The target is AllS, an HTH-type transcriptional activator from Pseudomonadota, modelled with this sequence: MGCTDKVFCEKLIMLSTESLIAFTTIMDCGSFTAAADKLGVTASNVSRSLAQLEKQLGVRLLTRTTRRLDLTAEGAWLLERAA

The starting design is a 94-residue helical minibinder: PSLFARVLSLTRLMSGLSIRQLKSRLDAINKAARDADEPARRMIRRLARAGRARYRAARRAGASPEELRRILIQTYVRFALALAAHGYPVPPAD

Structure prediction before any mutation:
């Protein structure tokens, strides 16, 4: 039996809803600016919410080094896209 | 799907619900949790107290309906995760 679901569940319980909504909206819209417009907040607030989520998870979810947003390998693992 | 993917799906679905619908979902999941083992029930009671306290404090502070909804969504997702952590099924989002 590997790492228990209980430990991972406890990590997920501590995530903020604001951060989760921000991440799903960024993924749906494909940009920080579009997500900010949809949520009625600033792009800075969206960026901060994503950073908080990544800090809580201990991994980066999205690349920010280009004009485009892509899932990292760690992000894909968490969403089961790499499977 | 992964547990994280299920959390995102629940968050996305609950984000489309009104405060009334969210309260109804919270009542249903809380009622279902009464049949859980004591460790799970204790955790869910603690999460319910915290969620109710946050909601009441936000309401007194004049929080927007959107802020109030976010509190209810968070409370629901935490309930679902607490059930999953103790081996109980997560209620479907539909």
């Amino acid at each position: 039996m590997g790492c228990t679901d209980k430990v991972f569940c406890e990590k997920l319980i501590m995530l903020s809803t604001e951060s989760l909504i921000a991440f799903t909206t960024i993924m749906d819209c494909g940009s920080f600016t579009a997500a900010a417009d949809k949520l009625g907040v600033t792009a800075s607030n969206v960026s901060r919410s994503l950073a908080q989520l990544e800090k809580q998870l201990g991994v980066r979810l999205l690349t920010r080094t280009t004009r485009r947003l892509d899932l990292t390998a760690e992000g894909a693992w968490l969403l089961e896209r790499a499977a | 799907p992964s547990l994280f993917a299920r959390v995102l799906s629940l968050t996305r679905l609950m984000s489309g619900l009104s405060i009334r619908q969210l309260k109804s979902r919270l009542d249903a999941i809380n009622k279902a949790a009464r049949d859980a083992d004591e460790p799970a029930r204790r955790m869910i009671r603690r999460l319910a107290r915290a969620g109710r306290a946050r909601y009441r404090a936000a309401r007194r502070a004049g929080a927007s309906p959107e802020e109030l909804r976010r509190i209810l969504i968070q409370t629901y997702v935490r309930f679902a995760l607490a059930l999953a952590a103790h081996g109980y099924p997560v209620p479907p989002a539909d």

The site is a largely hydrophobic, helical surface. On binder helix 1, F4 sits among target F8, L12, F23, L57, L78 and L79, while L3, A5, L8 and T11 cover the surface around it. At either end, binder S2 hydrogen-bonds to the target backbone and binder R12 pairs with target D28. Binder helix 4 lies along target C9, L12, I13 and T17.

Every structure and outcome here is a computed prediction, untested by experiment. Each round alters the baseline, meaning the best design so far, and only changes that improve on it are carried forward.

Round 1 tries L47F, and the variant is predicted to bind about as well as the starting design. Binder L47, on helix 3, has no steady contact with the target, whereas the larger phenylalanine reaches target I13. Binder R70 also settles against target E18. These additions bring no clear benefit here, and the baseline stands.

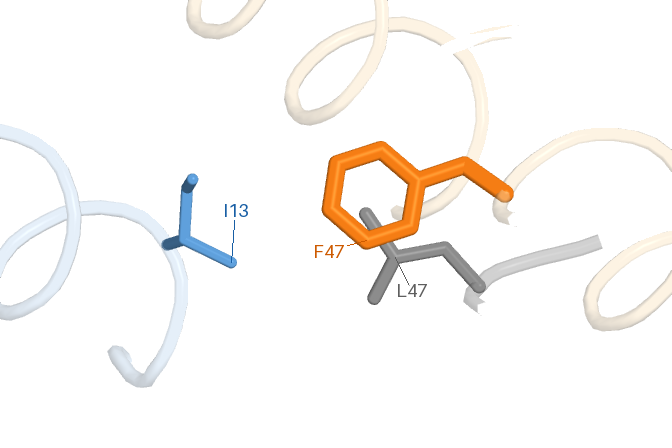
L47F beside target I13, with the old side chain in gray, the new one in orange and the target residue in blue. Each close-up shows one of several predicted models, with close polar atoms joined by dashes; a bond that most other predictions lack is treated as absent in the text.

Carrying S2F+F4M in round 2, the design is expected to be a far weaker binder than the baseline. Binder S2, just ahead of helix 1, hydrogen-bonds to the backbone of target L78, and binder F4 fills the hydrophobic pocket. The variant has no reliable placement on the target. Losing either the hydroxyl or the aromatic ring could be responsible.

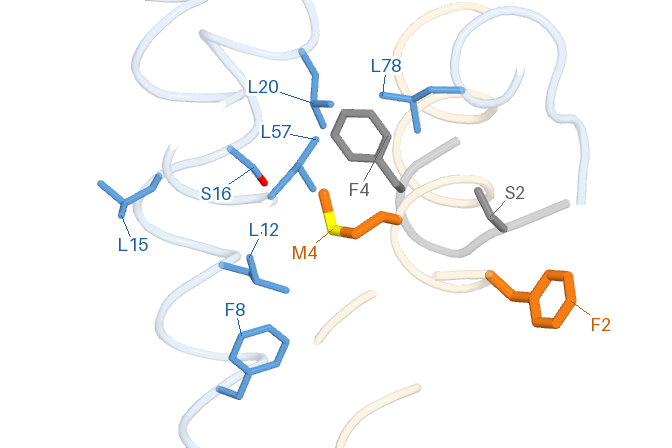
S2F+F4M with target F8, L12, L15, S16, L20, L57 and L78.

With V7L+A82V in place for round 3, modelled engagement of the target falls far below the baseline. Binder V7, on helix 1, only grazes target L12 and L20, as binder A82, on helix 4, does target I13. Enlarging both leaves no trustworthy bound structure, so at least one may have less room than its light contact suggests.

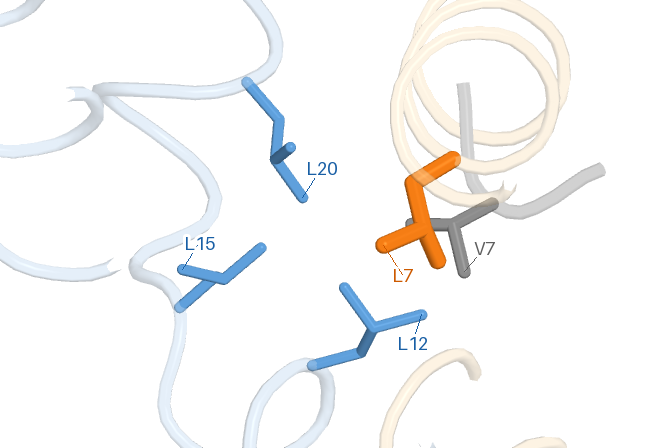
V7L laid onto the earlier design's pose, with target L12, L15 and L20.

The round 4 variant is A5Y+T11F, and its predicted binding is far worse. In the baseline, these helix 1 residues rest on the target, A5 against its L79 and T11 against its L20 and I21. The variant cannot be placed with confidence. An aromatic ring at either position may hold the helix away from the surface.

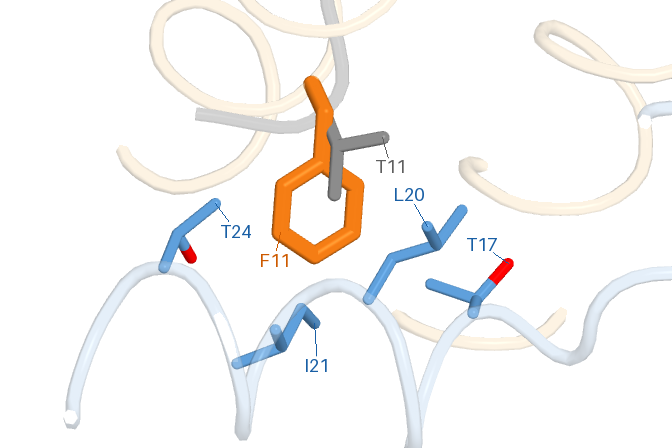
T11F laid onto the earlier design's pose, with target T17, L20, I21 and T24.

Carrying R6V in round 5, the binder is predicted to be far weaker than the baseline. Binder R6 has no steady target contact, yet its replacement leaves the complex uncertain, so the contacts do not explain the result. Valine is a poorer helix former than arginine and may unsettle helix 1.

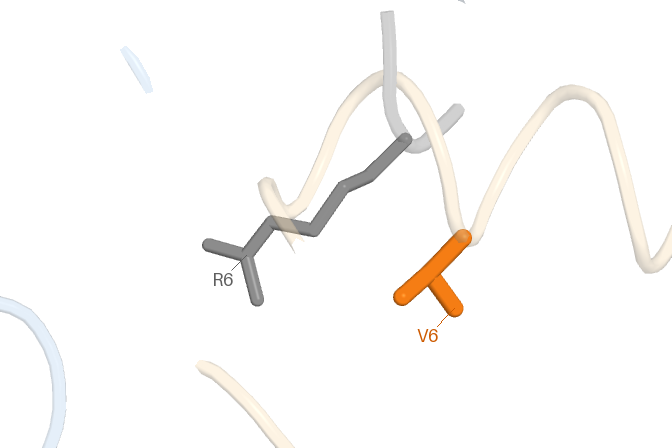
R6V on the binder, with no target residue close enough to be drawn.

With P1Y+R78L in round 6, the target is expected to be held far less well. Binder P1, at the chain's start, makes no steady contact. Binder R78, on helix 4, lies against target I13 and hydrogen-bonds to its backbone. No dependable pose emerges. Leucine's side chain cannot supply that bond, which is a plausible cause, though P1Y may contribute.

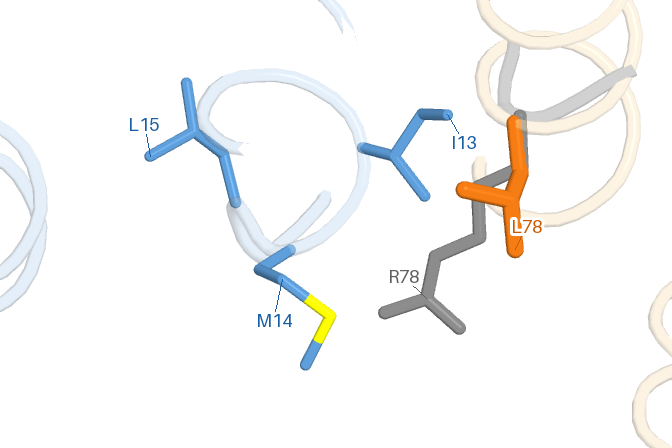
R78L laid onto the earlier design's pose, with target I13, M14 and L15.

Round 7 tries L3M, and predicted binding stays about the same. On helix 1, binder L3 touches target C9 and L12, and methionine retains only L12. Binder F4 meanwhile picks up target L61. A flexible hydrophobic chain seems an adequate substitute, but without a gain the baseline keeps leucine.

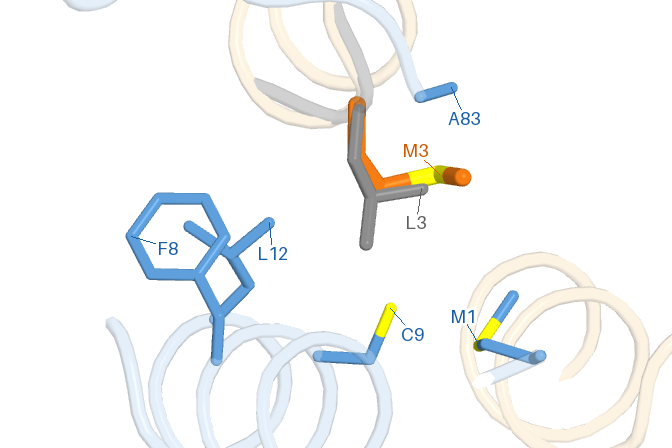
L3M with target M1, F8, C9, L12 and A83.

Carrying M43R+R70P in round 8, the design is modelled as a far weaker binder. Binder M43, on helix 3, has no steady target contact, and binder R70 just brushes target T17, E18 and I21. The variant's position on the target is unresolved. With so little direct contact at stake, damage to the fold is a reasonable guess, from proline in helix 4 or the new charge on helix 3.

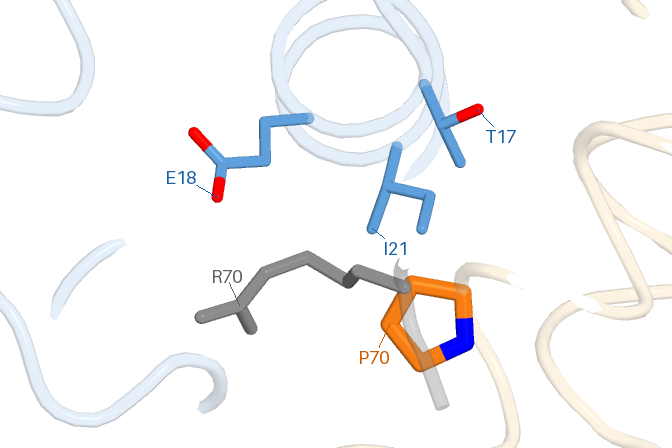
R70P with target T17, E18 and I21.

With T11V+L22I in place for round 9, the target is predicted to be engaged better than by the baseline. Binder V11 meets target L20 and I21, just as threonine does. Replacing a hydroxyl with a methyl preserves the shape and probably suits these nonpolar neighbours. Binder position 22, on helix 2, has no steady target contact before or after, but could help indirectly. Both changes enter the baseline.

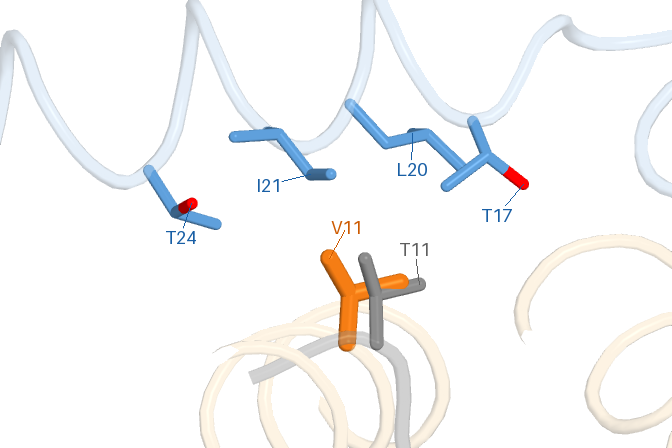
T11V with target T17, L20, I21 and T24.

The round 10 variant is S2V, and it is expected to bind far worse. In this baseline, binder S2 hydrogen-bonds to the backbone of target L78 and L79. Valine has no polar side-chain group, and the variant finds no convincing pose. This single change suggests that the small polar residue helps position the start of helix 1.

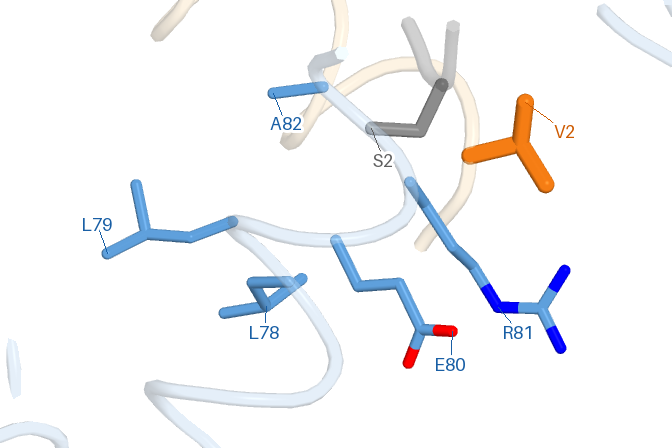
S2V with target L78, L79, E80, R81 and A82.

Carrying R12L in round 11, the binder is computed to be far weaker than the baseline. Binder R12, on helix 1, lies against target T24 and D28 and forms a salt bridge with the latter. With leucine, the bound arrangement becomes uncertain. Hydrophobic bulk apparently cannot replace arginine's reach and charge at this polar edge.

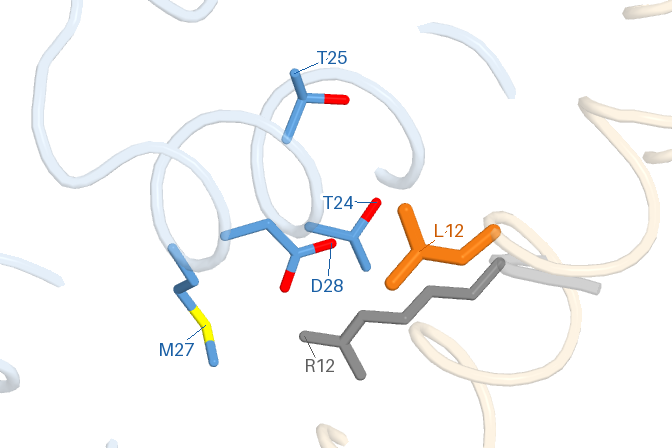
R12L laid onto the earlier design's pose, with target T24, T25, M27 and D28.

With L47F in place for round 12, modelled engagement improves on the baseline. Phenylalanine again extends from helix 3 to target I13, where leucine makes no steady contact, and presumably covers more of that hydrophobic side chain. The same change is neutral in round 1, without T11V+L22I, and the contacts do not explain the difference. L47F joins the baseline.

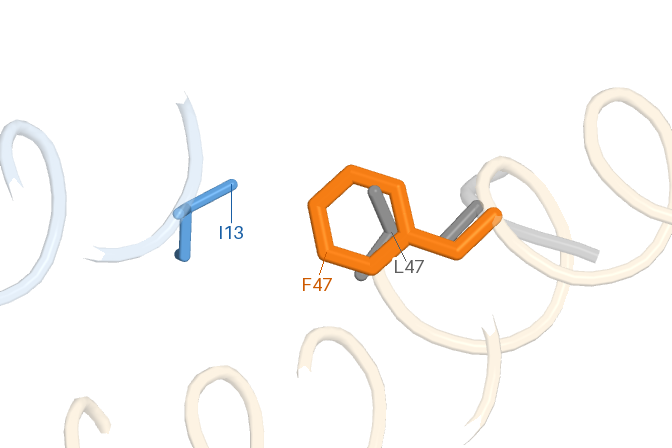
L47F beside target I13.

Round 13 tries A5L+R70Q, and the variant is predicted to bind far worse. Binder L5 keeps alanine's contact with target L79. Binder R70 now rests against target E18 and I21, which glutamine only skims. Binder F4 gains target L20 and binder Q74 bonds to the backbone of target L15, without rescuing the design. Lost charge near target E18 and crowding at binder position 5 are both possible causes.

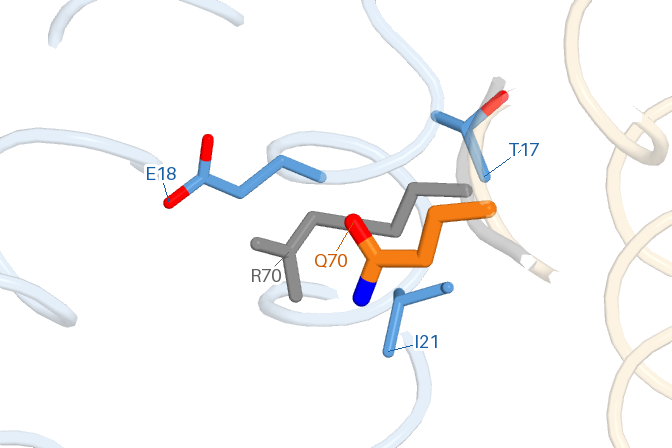
R70Q with target T17, E18 and I21.

Carrying F47L+R78Q in round 14, the design is expected to be a weaker binder. Back at leucine, binder position 47 hardly reaches target I13. Binder Q78 preserves arginine's packing and backbone hydrogen bond with that residue, and binder Q74 adds a bond to the backbone of target L15. Given round 12, losing the ring likely explains at least part of the decline, while glutamine's own effect is unclear.

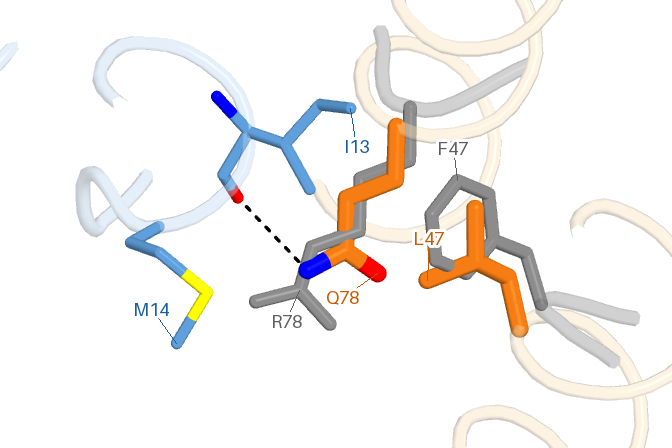
F47L+R78Q with target I13 and M14.

With L8Q+A85Q in round 15, computed engagement is far poorer than the baseline's. Binder L8, on helix 1, sits against target L20, F23 and T24, and binder A85, on helix 4, against target C9. The variant yields no reliable complex. Burying a polar amide in place of L8 would probably be costly, although the two changes are not separated.

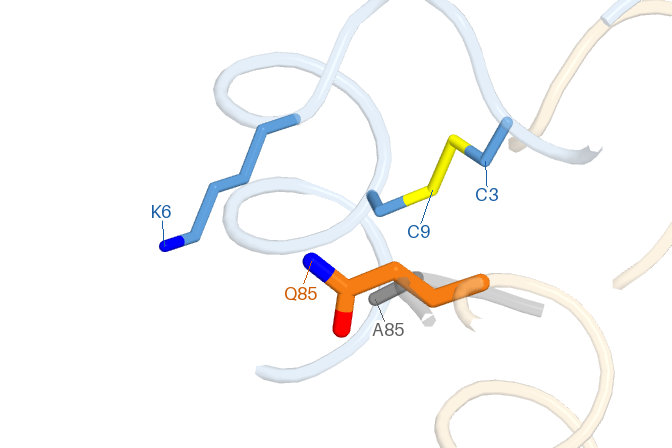
A85Q laid onto the earlier design's pose, with target C3, K6 and C9.

The round 16 variant is S2N, and its predicted binding is worse. Serine bonds to the backbone of target L78 and L79 and touches target L79 and R81. Asparagine keeps only the L78 bond and shifts its contact to target E80, while binder A5 loses target L79. A polar replacement seems to preserve part of serine's role, unlike valine, but its extra size may disturb the fit.

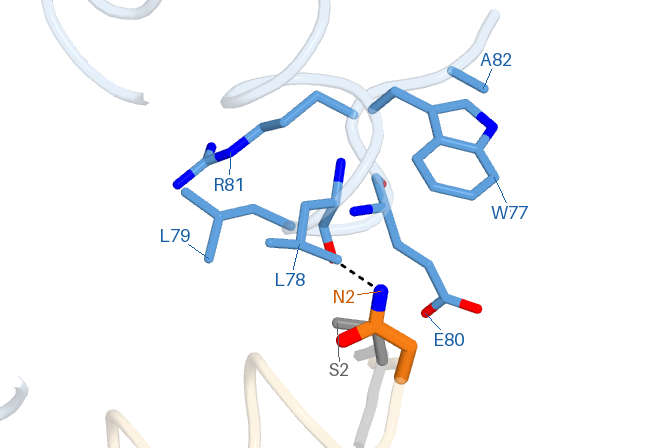
S2N with target W77, L78, L79, E80, R81 and A82.

Carrying K23T+A85Y in round 17, the binder is predicted to be stronger than the baseline. Where binder A85 touches only target C9, tyrosine spreads across target K6, C9 and E10 and hydrogen-bonds to E10. Binder L81 also gains target C9. Binder position 23, on helix 2, makes no steady target contact in either form. Tyrosine's broad ring and polar tip make it the likelier contributor, though it is not tested alone. Both changes are carried forward.

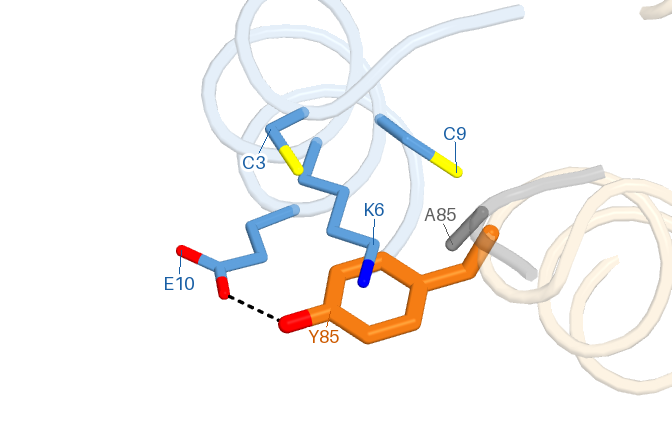
A85Y with target C3, K6, C9 and E10.

With L3V in place for round 18, the target is expected to be engaged less well. Valine retains target L12 but loses C9, and binder Q74 gains a bond to the backbone of target L15. Methionine also loses target C9 in round 7, on an earlier baseline, without penalty. Valine's shorter reach or lower helix propensity may therefore matter more than that contact.

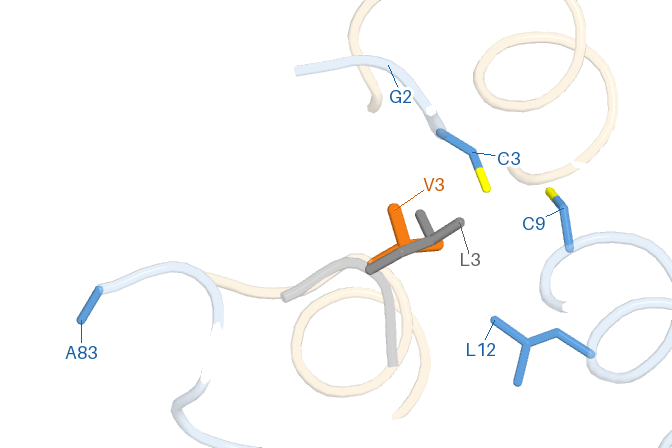
L3V with target G2, C3, C9, L12 and A83.

Round 19 tries F47L+I73F, and modelled binding is far worse. In the baseline, binder F47 covers target I13, and binder I73, on helix 4, meets target T17. The variant has no dependable placement. It gives up a ring favored in round 12 and adds one that may crowd target T17, with the share of each unknown.

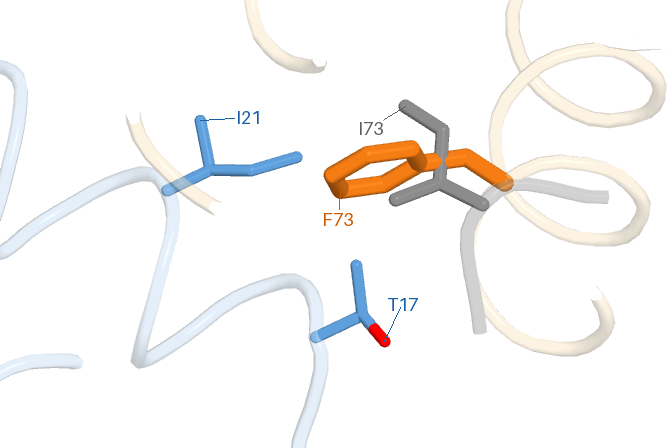
I73F laid onto the earlier design's pose, with target T17 and I21.

The best design overall comes from round 17 and carries T11V+L22I+K23T+L47F+A85Y. It is predicted to bind far better than the starting design, and its interface is modelled with confidence.

Its sequence is: PSLFARVLSLVRLMSGLSIRQITSRLDAINKAARDADEPARRMIRRFARAGRARYRAARRAGASPEELRRILIQTYVRFALALAYHGYPVPPAD

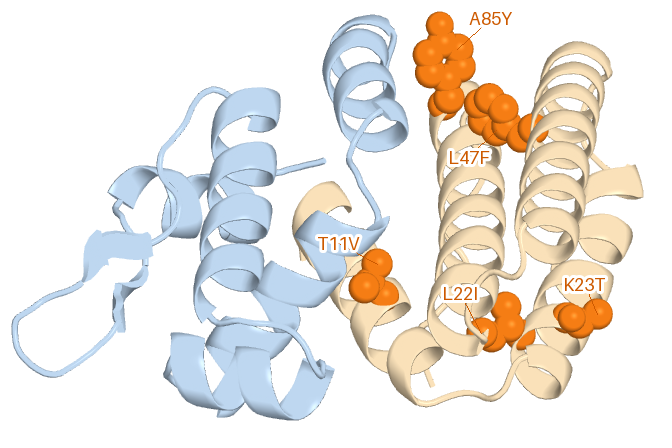
The whole final complex, with the target in pale blue, the binder in pale orange and the side chains that differ from the start as orange spheres.

For this target, the predictions favor a closely fitted hydrophobic face on binder helix 1, with polar anchors at its ends. That face has aromatic F4 in the pocket, leucine or methionine at position 3, small A5 against target L79, L8 against target F23 and T24, and compact V11 against target L20 and I21. The anchors are well supported by single changes: serine at binder position 2 for the backbone of target L78 and L79, and arginine at position 12 for target D28.

Across the rest of the site, the predictions favor covering target I13 with binder F47 and L81 while binder R78 bonds to its backbone. Binder I73 meets target T17, binder R70 offers a long, positive side chain beside target E18, and binder Y85 extends the interface to target K6 and E10. The preferences at binder positions 4, 5, 8, 11, 70, 73, 78 and 85 rest on paired changes and are less certain, and L81 is never varied.

The predictions argue against making either anchor hydrophobic or putting valine at binder position 3 or 6. More tentatively, they disfavor extra bulk at binder positions 5, 7, 11, 73 and 82, a polar residue at position 8, and proline in helix 4. The larger side chains they favor are those at binder positions 47 and 85, where a ring reaches more of the target while the existing anchors stay in place.